A tryptophan lies among the aromatic side chains lining a pocket in our target, a GCN5-related N-acetyltransferase from Christensenella hongkongensis. All structures and binding changes here come from computation on predicted interfaces, and none is measured.

Target sequence: MQEKAFISQAYYQHIGDISKLFATSWRFAYQGIVAEDYLSRLPDDHWVPFLQNGFLTGELLCLMAHRPGLAGAAIVRPSRIIQFPEDGELTALYLLPGEIGMGTGRLLLRAAEEVFRRKGKTHCVLDVLEGNDRAIGFYRAHGFEDTPYVNKTMLDSQEVLCRIMRKKL

Starting minibinder: DVEEELEELIKEFRGKMIEFFSEMERLLEEARRAESEELRREFLEEYDEVREEVERDQKEFKKEWRKFQKKYGLPEFRFFDAYR

The predicted pose of the binder on its target:
């Protein structure tokens, strides 16, 4: 019988482990969606500058799930999605491959939503890569709905599209 | 250059943030392990004091970071934009 995961707040000293978890998750989860060349060159410390800035400015909060080792992480912040500037934004939610389907994602999402409720947010918004059907299905199962909006960004020379999904809290 | 100036900006704040965040983590663990409600409350009060110090330093760093961004025309950090 598996031990239940627990959630804690991340601190500055956890930045390296969290970036490594994101990189590990990307290499597994985005095969067939993001170019293989991009994924093969993705270093473990790819997100360290982003996280460093977020912790030093106080502009993000990161949550960790443990089982008891680090199993997943989520980033929450005030929305930077231009269509929904008053929302709470789930900027990232990633699990180690072996944690998919174990309830860890639900625990992280519930913790993120509680942060948003405590900050007086009425909605949660996110973007999710088109083609990532597992993640889209997960968010729908937890009450997120599609919006008519998409975001575009570039990963090196690959244009990627993210659909914007939103949930009333 | 931009990289050297960025490191100088970060240097002082990074050291304090590492110290304060480590203390916050320690105080929460002590509160969780506390054998009495009185002791738990004392650890949580100390945690709140350190958290307030962190928040003051974050506000100061944010002001300096915004000046740095404007000086060099730097965009906001975005999760998907990669740090190239």
């Amino acid at each position: 019988m598996q031990e239940k995961a627990f959630i804690s707040q991340a601190y500055y000293q956890h930045i390296g482990d969290i970036s490594k978890l994101f990189a590990t998750s990307w290499r597994f989860a985005y095969q067939g969606i993001v170019a293989e060349d991009y994924l093969s060159r993705l270093p473990d410390d790819h997100w360290v500058p982003f996280l460093q800035n977020g912790f030093l400015t106080g502009e993000l909060l990161c949550l960790m799930a443990h089982r008891p080792g680090l199993a997943g992480a989520a980033i929450v912040r005030p929305s930077r999605i231009i269509q929904f500037p008053e929302d709470g934004e789930l900027t990232a939610l990633y699990l180690l491959p072996g944690e998919i389907g174990m309830g860890t994602g639900r625990l992280l999402l519930r913790a993120a939503e509680e942060v948003f409720r405590r900050k007086g947010k009425t909605h949660c918004v996110l973007d999710v890569l088109e083609g990532n059907d597992r993640a889209i299905g997960f968010y729908r199962a937890h009450g997120f709905e599609d919006t008519p909006y998409v975001n575009k960004t570039m990963l090196d020379s690959q244009e990627v599209l993210c659909r914007i999904m939103r949930k009333k809290l | 250059d931009v990289e050297e100036e960025l490191e100088e900006l970060i240097k002082e704040f990074r050291g304090k943030m590492i110290e304060f965040f480590s203390e916050m983590e320690r105080l929460l663990e002590e509160a969780r392990r506390a054998e009495s409600e009185e002791l738990r409350r004392e650890f949580l009060e100390e945690y709140d004091e350190v958290r307030e110090e962190v928040e003051r330093d974050q506000k100061e760093f944010k002001k300096e970071w915004r000046k740095f961004q404007k000086k060099y025309g730097l965009p906001e950090f975005r999760f998907f934009d990669a740090y190239r």

The target's tryptophan is W47, and the binder's tail places F79 beside it. The binder's first helix lies against target Y11, Y12 and L56, and its second against target N53 to E59. Every mutation below is in the binder, and each trial builds on the current lead, initially the starting design.

The first trial, I10→V + E25→D, gives a much poorer predicted binder. Both side chains in the first helix get shorter. V10 no longer reaches target L56, while D25 keeps its contact with target Y11 and hydrogen bond to Q13 but loses the bond to H14. Either loss could matter.

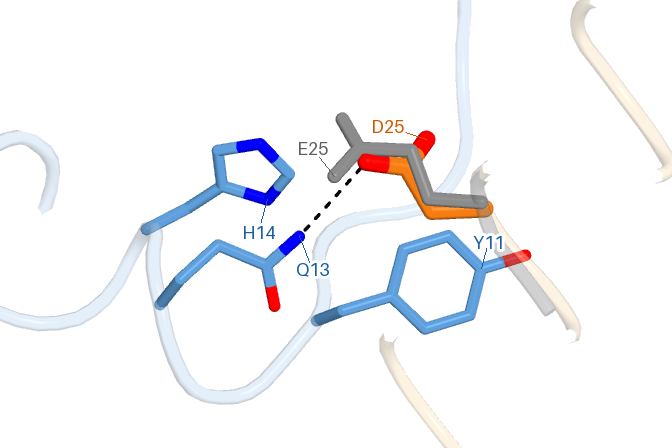
E25→D near target Y11, Q13 and H14, with the old side chain gray, the new one orange and the target blue. Throughout, dashed lines are the polar contacts of just the one model drawn; the description keeps to bonds found in a majority of the models.

With K62→R, predicted affinity falls sharply. The lysine, in the second helix, rests against target T57 and E59, but the arginine variant cannot be docked reliably. Since the charge is conserved, the broader guanidinium group may fit badly.

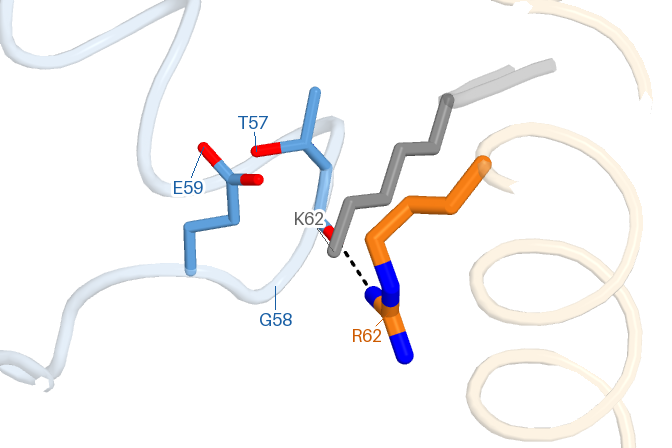
K62→R with target T57, G58 and E59.

Q58→F + K62→Y comes out far behind in the prediction, and its placement is uncertain. Q58 hydrogen-bonds to the backbone of target F55 and lies against T57 and G58. Phenylalanine cannot make that bond, and tyrosine removes the positive charge near target E59, so rings may suit this polar stretch poorly.

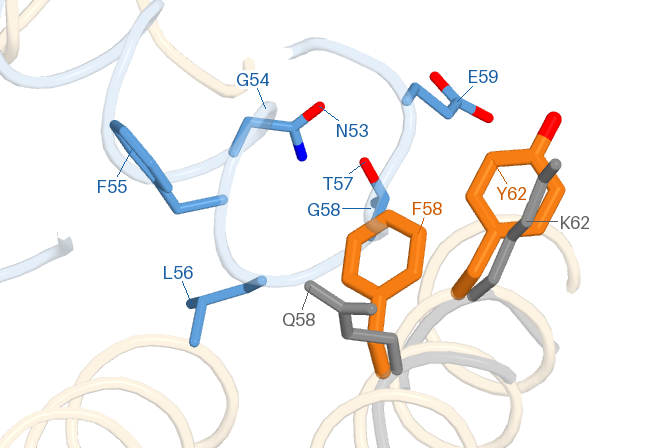
Q58→F + K62→Y overlaid on the earlier pose, with target N53 to E59.

F21→L + F61→A is expected to reduce affinity greatly. F21 nestles against target Y11, Y12 and F55, and F61 covers target L56 and T57. No dependable complex emerges, plausibly because shrinking a ring on each helix strips away too much hydrophobic surface.

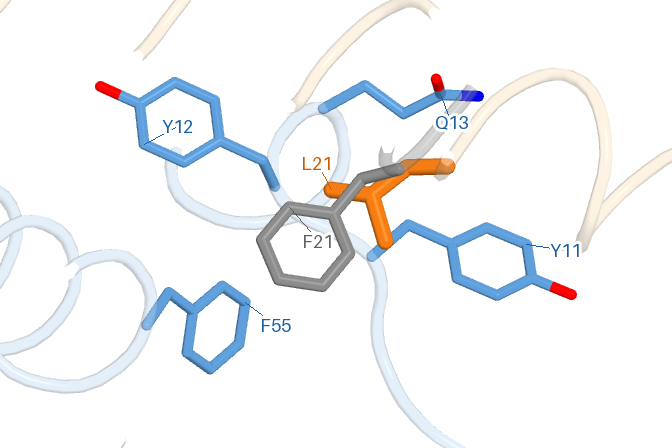
F21→L with target Y11, Y12, Q13 and F55.

For L28→M + F79→Q, predicted affinity drops steeply. F79 fills the pocket formed by target F22, W47, F50, I75, T91, A92 and Y94, and its backbone hydrogen-bonds to W47. Polar Q79 only grazes target R77, and the binder shifts. M28 loses a faint contact with target Y11, but the emptied pocket is the likelier cause.

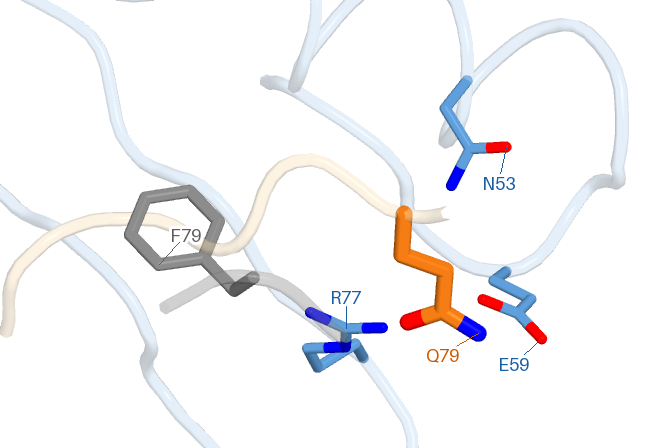
F79→Q with target N53, E59 and R77, the old binder overlaid on the new pose.

E25→I + W65→H makes a far poorer predicted binder, with no clear binding position. Isoleucine cannot reproduce the hydrogen bonds to target Q13 and H14, and histidine offers less surface than tryptophan to target N53 and T57. Their effects cannot be separated.

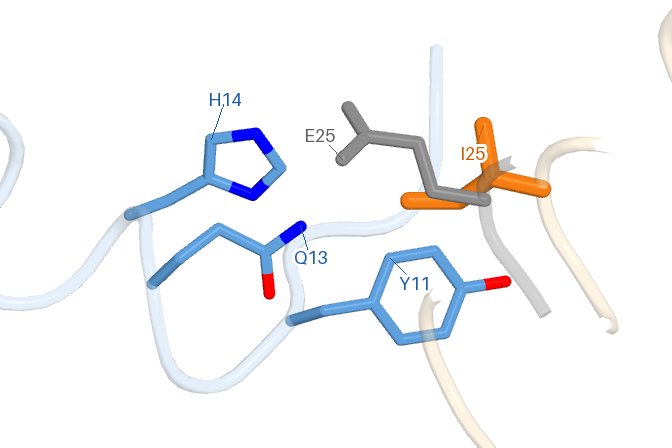
E25→I with target Y11, Q13 and H14.

E25→K + R84→A also lands far behind in the prediction, without a trustworthy pose. The tail's R84 has no lasting target contact to lose, so suspicion falls on replacing the hydrogen-bond acceptor beside target Q13 and H14 with a positive donor.

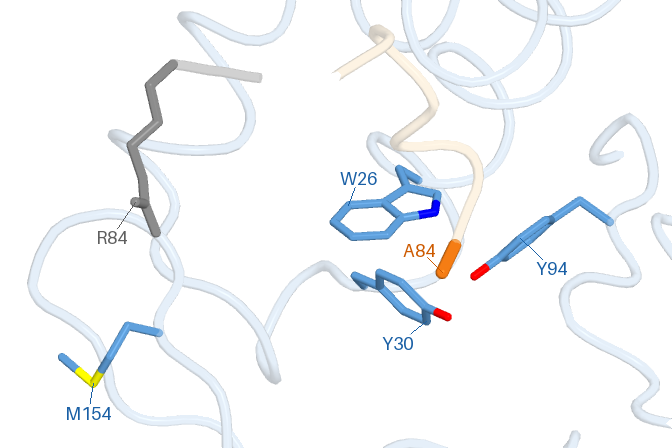
R84→A overlaid on the earlier pose, with target W26, Y30, Y94 and M154.

L6→Y gives a better predicted binder and becomes the current lead. Leucine, early in the first helix, makes no sustained contact, whereas the longer tyrosine just reaches target N53. It may extend the interface edge, though so light a touch explains the gain only partly.

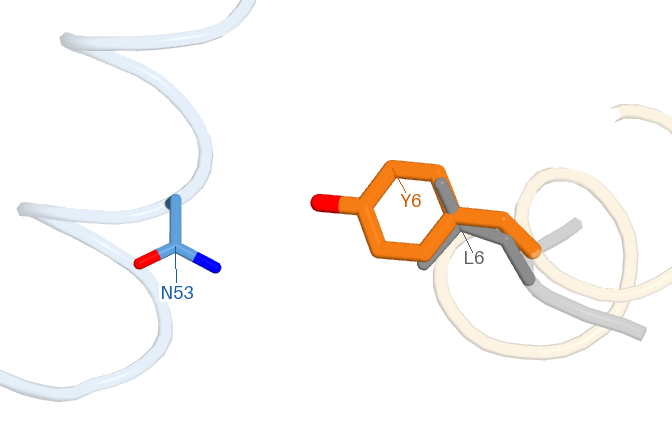
L6→Y with target N53.

With I10→V alone, predicted affinity falls. In the current lead, I10 touches target Q52 and L56, and valine, one carbon shorter, holds neither. Binder F13 picks up contact with L56, apparently without compensating. Reach seems to matter here.

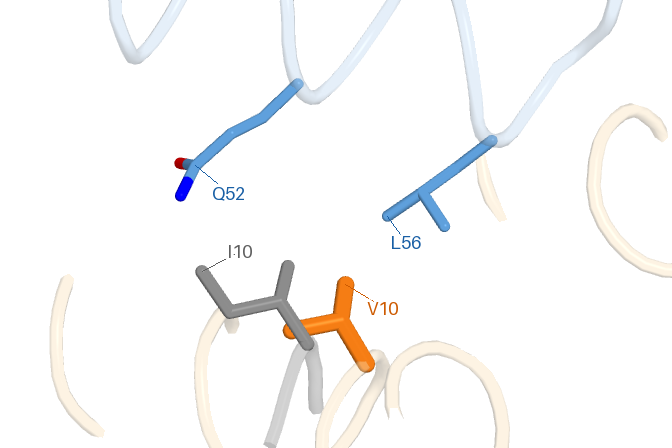
I10→V with target Q52 and L56.

Q58→Y + F77→L is expected to reduce affinity severely, and the model cannot settle on a complex. A ring again replaces the amide that bonds to the backbone of target F55, while the tail loses a ring lying across target P49, F50 and N53. Either could be responsible.

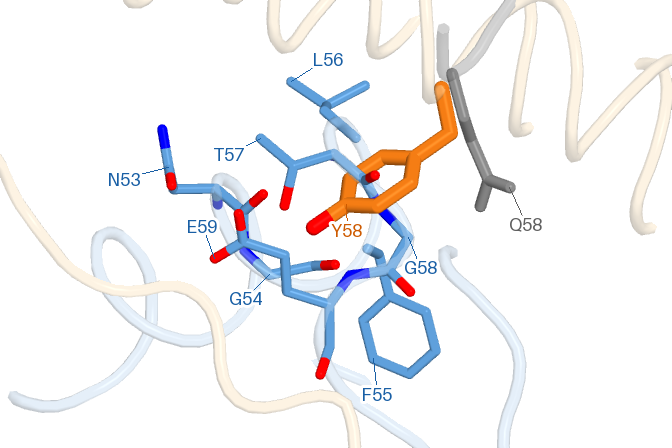
Q58→Y overlaid on the earlier pose, with target N53 to E59.

Y47→Q comes out far behind in the prediction. In the current lead, this second-helix tyrosine hydrogen-bonds to target Y11. Glutamine is polar too, but makes no lasting contact; the binder moves, and I10 leaves target Q52. The long, rigid ring probably holds the hydroxyl where it is needed.

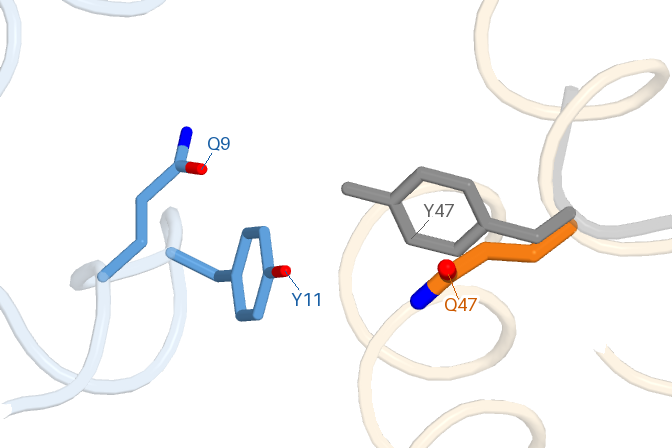
Y47→Q with target Q9 and Y11.

R14→E + E25→D is expected to enhance affinity, and both mutations are carried forward. R14 simply rests on target Y12, whereas E14 keeps that contact and adds a hydrogen bond. D25 preserves the current lead's contacts with target Y11 and Q13. The new bond is a plausible source of the gain, though R14→E is never tested alone.

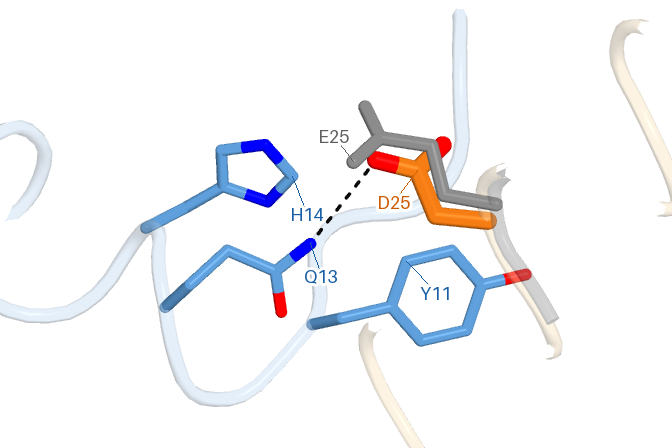
E25→D with target Y11, Q13 and H14.

E76→A leaves predicted affinity about the same and is not kept. Alanine gives up the tail's salt bridge with target R80 but also removes a negative charge near target E59, and binder F80 and Y83 gain contacts. These effects may cancel.

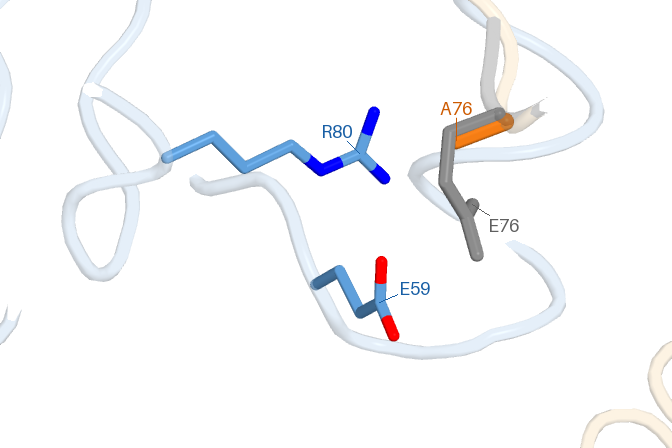
E76→A with target E59 and R80.

With L28→D + W65→F, predicted affinity rises, making this the current lead. L28 only brushes target Y11, but D28 lies against it and forms a hydrogen bond, and binder Y47 gains packing there too. F65 keeps contact with target N53 while losing T57. The tighter grip on Y11 may explain the improvement, although the pair is only tested together.

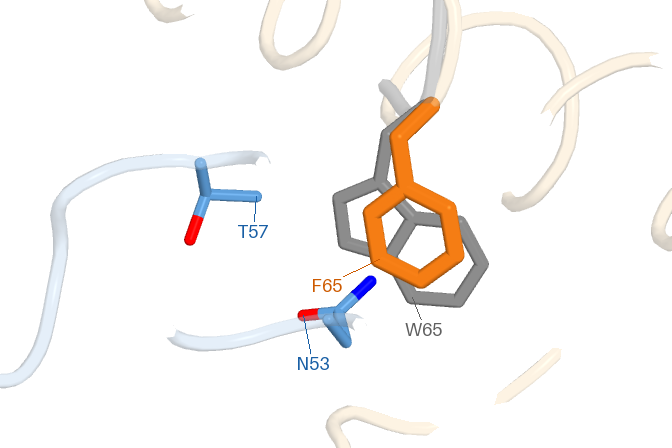
W65→F with target N53 and T57.

M17→R yields a much poorer predicted binder. Like methionine, arginine contacts target L56 from the first helix, and it adds hydrogen bonds to the backbone of F55 and L56. However, binder I10 leaves target L56, F21 leaves Y12, and Y6 switches its hydrogen bond from N53 to Q52. A bulky charge seems to disturb this hydrophobic patch more than its bonds repay.

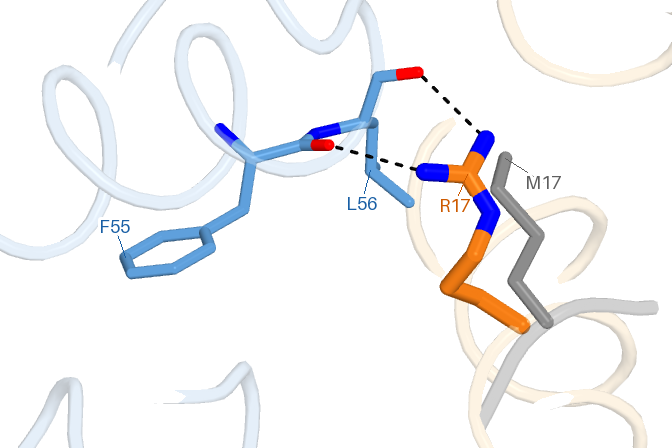
M17→R with target F55 and L56.

The best design overall carries L6→Y + R14→E + E25→D + L28→D + W65→F. Its interface is modelled with confidence, and it is a far better predicted binder than the start.

Final sequence: DVEEEYEELIKEFEGKMIEFFSEMDRLDEEARRAESEELRREFLEEYDEVREEVERDQKEFKKEFRKFQKKYGLPEFRFFDAYR

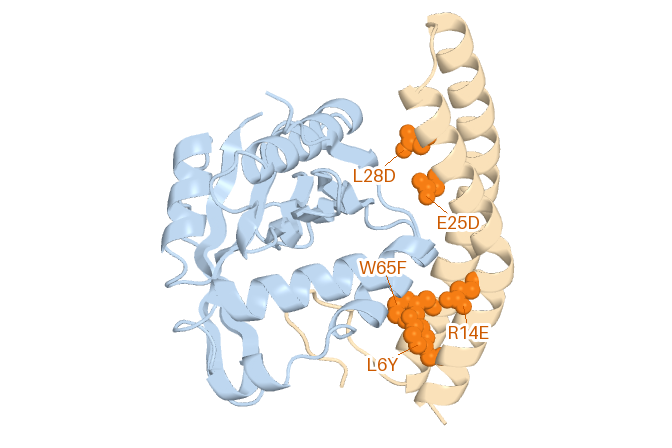
The final complex, target pale blue and binder pale orange, with side chains that differ from the start as orange spheres.

The predictions favor a hydrophobic center with hydrogen bonds around its edge. Binder I10 and M17 supply long nonpolar side chains to target L56. Phenylalanines at binder positions 21, 61, 77 and 79 cover the target's nonpolar surfaces, with F79 in the W47 pocket, although these are only tested in paired mutations.

At the edge, the favored binder has tyrosines at 6 and 47, reaching target N53 and Y11, and acids at 14, 25 and 28, bonding to target Y12, Q13 and Y11 respectively. It retains Q58 against the backbone of target F55 and K62 beside E59, while its salt bridge from E76 appears dispensable.

The predictions argue against valine at binder position 10, arginine at 17 or 62 and glutamine at 47. With less certainty, they also discourage rings at 58, isoleucine or lysine at 25, and a polar side chain at 79.